Researcher: The target is a BFN domain-containing protein from Bacillota, possibly just one domain of it. Its site spans a helix, neighbouring strands and loops, and the binder is a 63-residue minibinder.

Target sequence: MIEMYVKNVVFFEEGGGFAVLLCDKNNKMVLPIFIGPLEAQSIALALEKQKLPRPLTHDLIVEIMQKFSISIQKAIITDIKDGTYYAELYLRDYNNVISVIDSRPSDAIALALRVNCPIYMAPKLIEFTYKYEELIPQ

Starting binder: QLIGYFKSKEEALEFAKEKFKQNFSSLEELKKFLQEPAKNAEGAVYFVQVSDSGIFFWEVDLY

This is the structural model for those sequences.
């Protein structure tokens, strides 16, 4: 597994769509994942550490997990099928039992940013990455 | 919802000036203003995101 960090969320004017950019720790490659506007907002909120007077959906999920002593150990972007990326969340309960949950990458990333857990990319996805300097202006 | 998209910080600050009826000399100042709960107590939260593709102005619906 290749550890990744969230660089930012970008907007493509011609398509009117958003993507989240995941980069490896050496800034060699970028995995762009197209997401909806609500998912983009949630990730942007976490990146900017914006305080809210009440929890939105991802904040509510984190609060529920904390109330029941469930922690997120890691998020993995695992596969792509027909242009759709898949992710998994690794959860630990109060008995230290690990459970794996299917997740959209957008949700897994939004939660990972809030709890500061690591994000990984499966090596099979390297062929879908771009060179960092091609997507990230210096 | 995305309520503004700007290619420069000057455009973003001008939008914020018209929206909040006050001047902001930097994005840092604007971000600090938007973090204050009293400024956002009337049912909406606003925040600014700086991205490689531009500057986004977001409205968060709390209700």
């Amino acid at each position: 597994m290749i550890e990744m960090y969230v660089k930012n969320v970008v907007f493509f004017e011609e398509g009117g769509g958003f993507a989240v950019l995941l980069c490896d720790k050496n800034n060699k490659m970028v995995l762009p994942i197209f997401i909806g506007p609500l998912e983009a907002q949630s990730i942007a909120l976490a990146l900017e550490k914006q305080k809210l007077p009440r929890p939105l959906t991802h904040d509510l999920i984190v609060e529920i997990m904390q109330k029941f002593s469930i922690s997120i150990q890691k998020a993995i972007i695992t596969d792509i099928k027909d242009g759709t990326y898949y992710a998994e969340l690794y959860l630990r309960d109060y008995n230290n039992v690990i459970s794996v949950i299917d997740s959209r990458p957008s949700d897994a990333i939004a939660l990972a940013l809030r709890v500061n857990c690591p994000i990984y990319m499966a090596p099979k996805l390297i062929e879908f990455t771009y060179k960092y300097e091609e997507l990230i202006p210096q | 919802q995305l309520i503004g998209y700007f290619k420069s910080k000057e455009e973003a600050l001008e939008f914020a000036k018209e929206k909040f009826k006050q001047n902001f000399s930097s994005l840092e100042e604007l971000k600090k203003f938007l973090q204050e709960p009293a400024k956002n107590a009337e049912g909406a939260v606003y925040f600014v995101q700086v991205s490689d593709s531009g500057i986004f102005f977001w409205e968060v619906d709390l209700y």

Modeller: All structures and binding effects here are computed, not measured.

Researcher: Does S53A make the binder less sticky toward the target?

Modeller: No, it is predicted to be about equally sticky. Alanine in this loop still touches target V10 but loses the hydrogen bond to target F11's backbone, which seems dispensable. Serine stays.

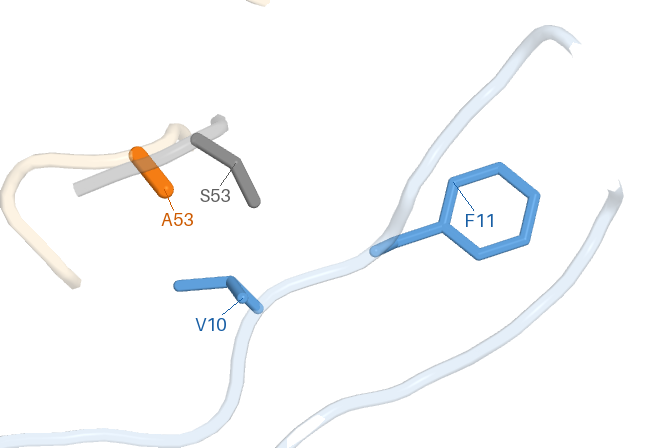
S53A beside target V10 and F11, with the old side chain gray, the new one orange and target residues blue. Each close-up shows one of several predicted models, with close polar atoms joined by dashes; only those that persist from model to model count as bonds in the text.

Researcher: Say whether F47Y hurts or helps binding.

Modeller: It hurts badly in the prediction, so phenylalanine stays. From the binder's second strand, it nestles against target Q41, A44, L45, E48 and Q50. Tyrosine yields no reliable bound structure, perhaps because its hydroxyl lacks room or a polar partner.

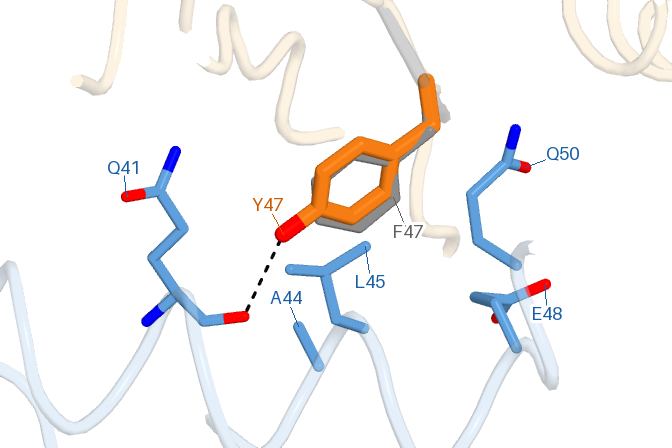
F47Y among target Q41, A44, L45, E48 and Q50.

Researcher: Is Q35M likely to hurt the interaction?

Modeller: No, the modelled interaction stays about the same. On the binder's second helix, methionine keeps glutamine's packing against target Q50 but loses its hydrogen bonds to that residue and target K51's backbone. Glutamine remains.

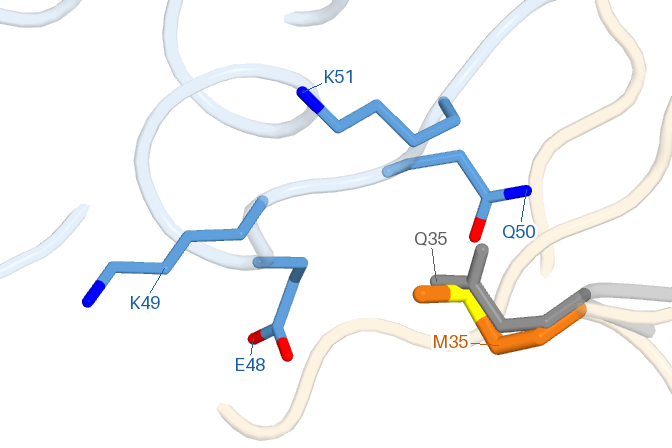
Q35M near target Q50 and K51.

Researcher: Is Q1E an upgrade?

Modeller: No, more of a predicted sidegrade, and it is dropped. Either residue at the binder's N-terminus only grazes target Q41.

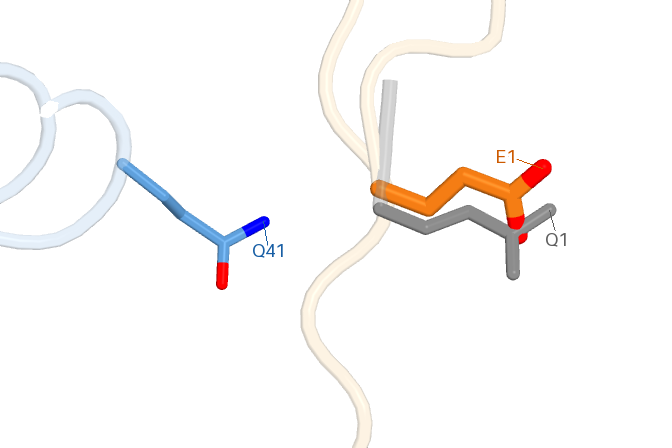
Q1E near target Q41.

Researcher: Explain briefly how E59Q changes binding.

Modeller: It leaves computed binding much as is, so glutamate stays. This third-strand residue hydrogen-bonds to target Q41 through its backbone, which glutamine can do equally well.

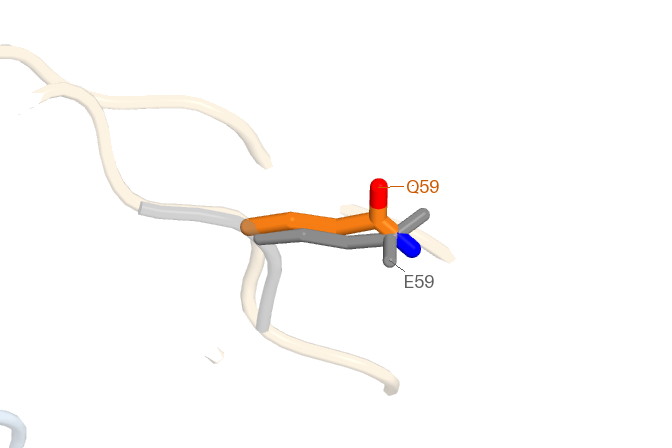
E59Q on the binder.

Researcher: How does K31H with V60W stack up against the best design so far?

Modeller: Far behind in predicted binding, so both are discarded. Binder K31 forms a salt bridge with target E48, and binder V60 rests against target L56, but the mutant cannot be placed with confidence. Shorter, mostly neutral histidine may lose the bridge, or tryptophan may be too bulky; their effects cannot be separated.

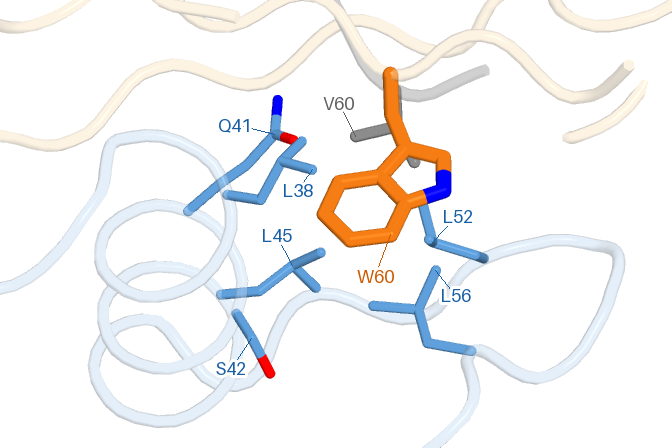
V60W near target Q41, L45, L52 and L56.

Researcher: With L2Y, does the binder become less sticky?

Modeller: No, about equally sticky in the model. Tyrosine on the first strand meets target F18 as leucine does, while a little packing is lost elsewhere. Leucine is retained.

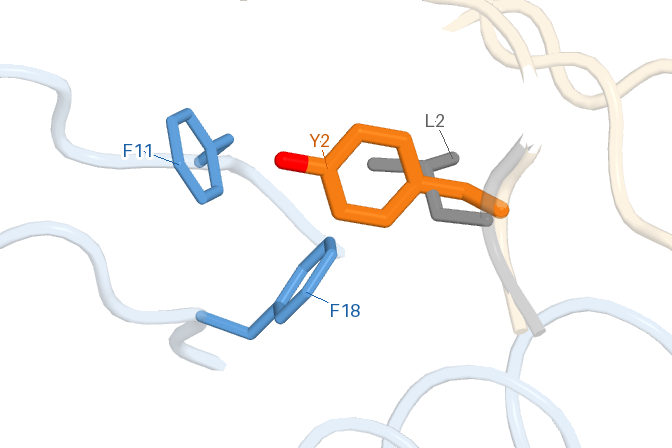
L2Y beside target F11 and F18.

Researcher: Do Y5F and Q35R together hurt or help?

Modeller: Neither, by prediction, so the pair is set aside. Phenylalanine still lies against target F11 and E13, without tyrosine's hydrogen bond to the latter. Arginine loses glutamine's hydrogen bonds and only brushes target Q50.

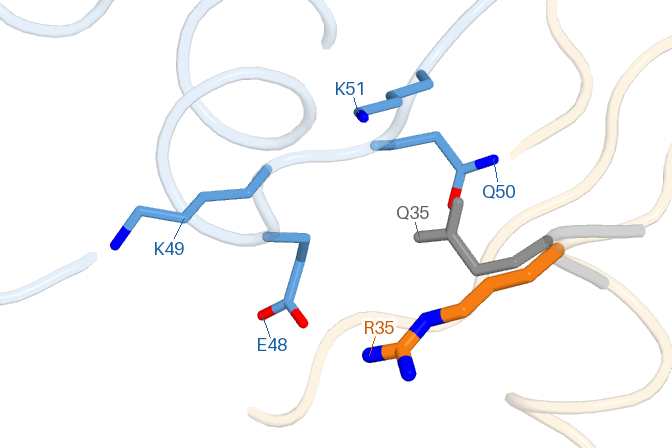
Q35R near target E48, K49, Q50 and K51.

Researcher: Is F56M likely to hurt the interaction?

Modeller: No, it is expected to help, and it is carried forward. On the third strand, phenylalanine touches target V10, F11 and F18; methionine trades V10 for V9. Its flexible, nonpolar chain may fit this hydrophobic patch better. Binder L2 also reaches target F11, while binder Q49 loses its hydrogen bond to target V9's backbone.

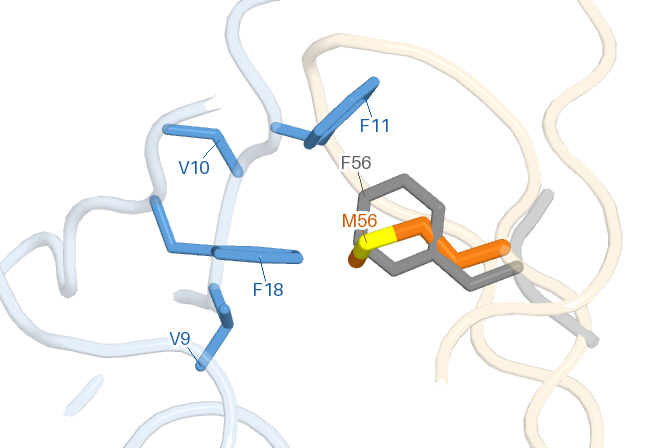
F56M beside target V9, V10, F11 and F18.

Researcher: Is Y5F with S53N an upgrade?

Modeller: Yes, a predicted upgrade, and both join F56M. Binder Y5 already lacks its hydrogen bond in this background, and phenylalanine preserves its packing against target F11 and E13. Asparagine, like serine, touches target V10 and bonds to target F11's backbone. These contacts do not explain the gain, and neither mutation can be credited alone.

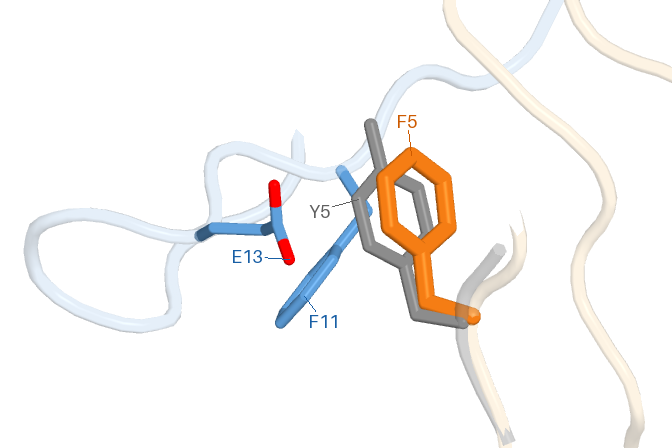
Y5F beside target F11 and E13.

Researcher: How does K39E change binding?

Modeller: It leaves predicted binding about as is. Neither side chain in this loop makes lasting contact with the target, and lysine stays.

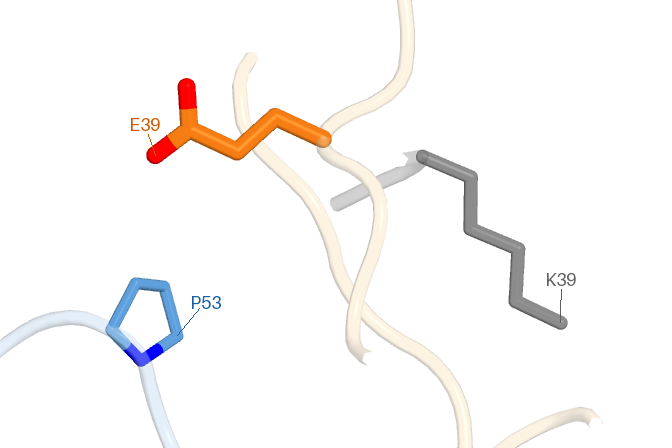
K39E near target P53, with the old binder laid onto the new pose.

Researcher: How does Q49H compare with the best design so far?

Modeller: It is ahead in computed binding and is kept. Glutamine on the second strand hydrogen-bonds to target N8 and touches target A44 and E48. Histidine preserves all this, adding a hydrogen bond to target E48 and packing against target L47. Its polar ring may better bridge the target's strand and helix. Binder M56 and V60 also gain contact with target V10 and L56, respectively.

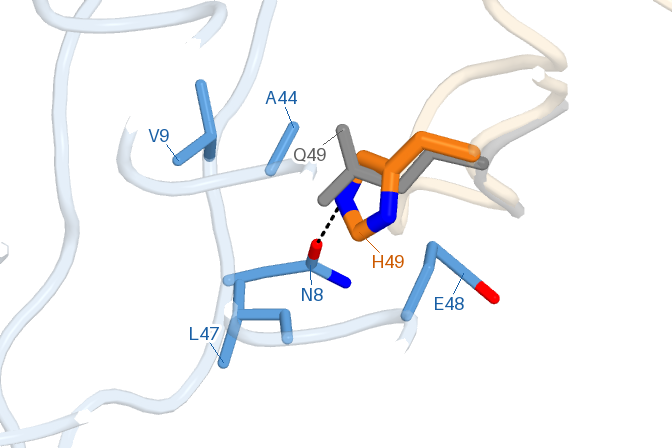
Q49H among target N8, A44, L47 and E48.

Researcher: On this new background, does K39E make the binder less sticky?

Modeller: No, predicted stickiness is again similar. The position still has no stable target partner, and although binder L62 gains contact with target L56, the mutation is not kept.

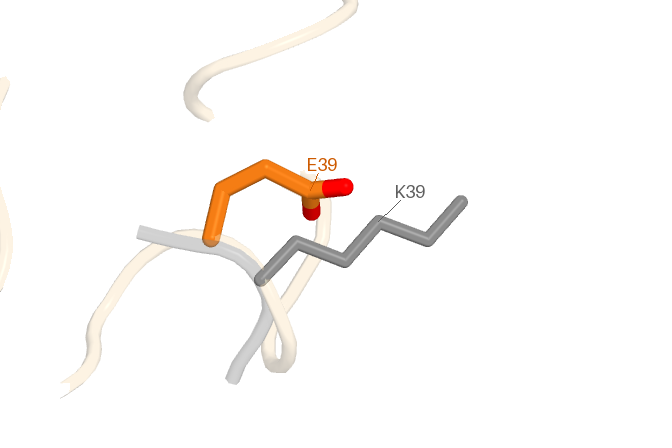
K39E on the binder.

Researcher: Say whether Q1E now hurts or helps.

Modeller: Neither, as modelled. Both residues remain at the fringe of target Q41, so glutamine stays.

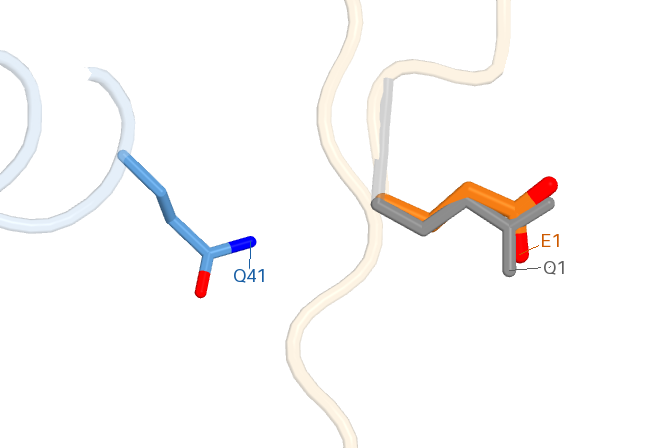
Q1E beside target Q41.

Researcher: Is L62F likely to hurt the interaction?

Modeller: No, it is expected to stay about the same. Leucine in this loop touches target P53, while phenylalanine also reaches target L52, R54 and L56. Binder F47 loses contact with target E48, however, which may offset the broader packing. Leucine remains.

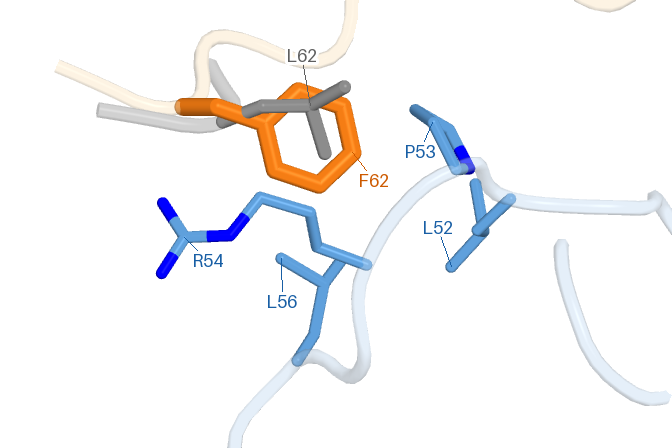
L62F beside target L52, P53, R54 and L56.

Researcher: Is Q35R alone an upgrade?

Modeller: No, a sidegrade in the prediction, so it is dropped. Arginine still hydrogen-bonds to target Q50 but no longer packs against it, and bonds to the target backbone at E48 instead of K51. Binder L34 also loses its backbone bond to target Q50.

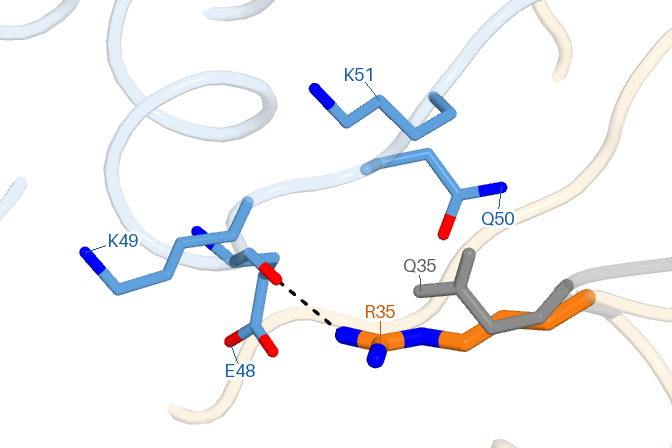
Q35R beside target E48, Q50 and K51.

Researcher: Explain how D52E changes binding.

Modeller: It leaves modelled binding roughly unchanged, and aspartate stays. Both loop residues touch and hydrogen-bond to target N8. The longer glutamate reaches target I136 and P137 but gives up a salt bridge with target K7, apparently an even trade.

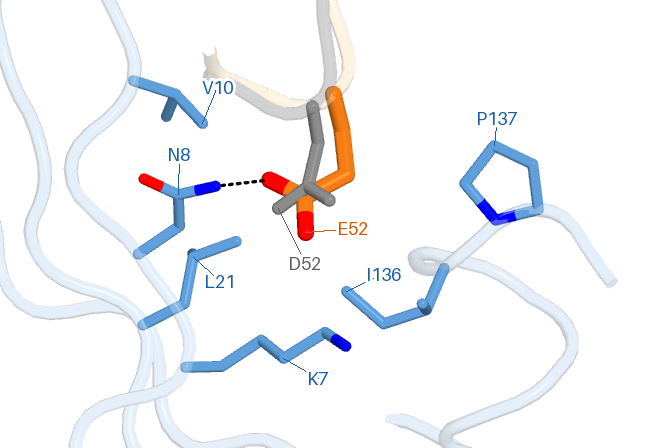
D52E near target K7, N8, I136 and P137.

Researcher: How does F5Y with H49Q stack up against the best design so far?

Modeller: Behind it in predicted binding, so neither is kept. Tyrosine packs as phenylalanine does. Glutamine bonds to target V9's backbone but loses the hydrogen bond to target E48 and contact with target L47. Since Q49H helps on its own, its reversal probably contributes, though F5Y may too.

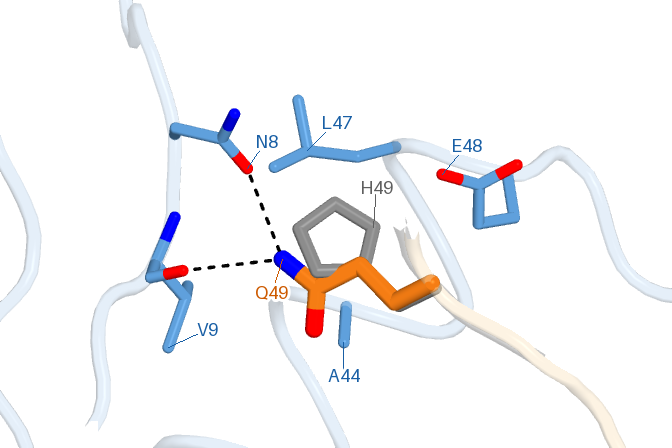
H49Q among target N8, V9, A44, L47 and E48.

Researcher: Which design is best overall?

Modeller: The one carrying Y5F, Q49H, S53N and F56M. It is predicted to bind far better than the start, with a confidently modelled interface.

Final binder: QLIGFFKSKEEALEFAKEKFKQNFSSLEELKKFLQEPAKNAEGAVYFVHVSDNGIMFWEVDLY

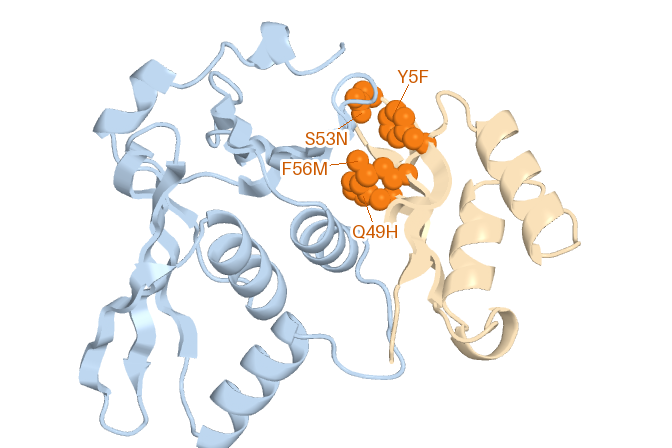
The final complex, with the target pale blue, the binder pale orange and side chains that differ from the start as orange spheres.

Researcher: What does this target want from a binder?

Modeller: The predictions favor a closely fitted, nonpolar core. Binder F47 and V60 cover the target helix and adjoining loop, while binder L2, F5, M56 and W58 cover the patch around target F11 and F18. Flexible methionine is preferred over phenylalanine at binder position 56, and histidine over glutamine at 49, where it links target N8 and E48.

Around that core, binder K7, K31 and D52 pair with the opposite charges of target E13, E48 and K7, respectively. Binder F5 and N53 are supported as a pair, while binder positions 1, 2, 35, 39, 52, 59 and 62 tolerate the mutations tried without benefit. The predictions argue most strongly against tyrosine at binder position 47 and against combining K31H with V60W.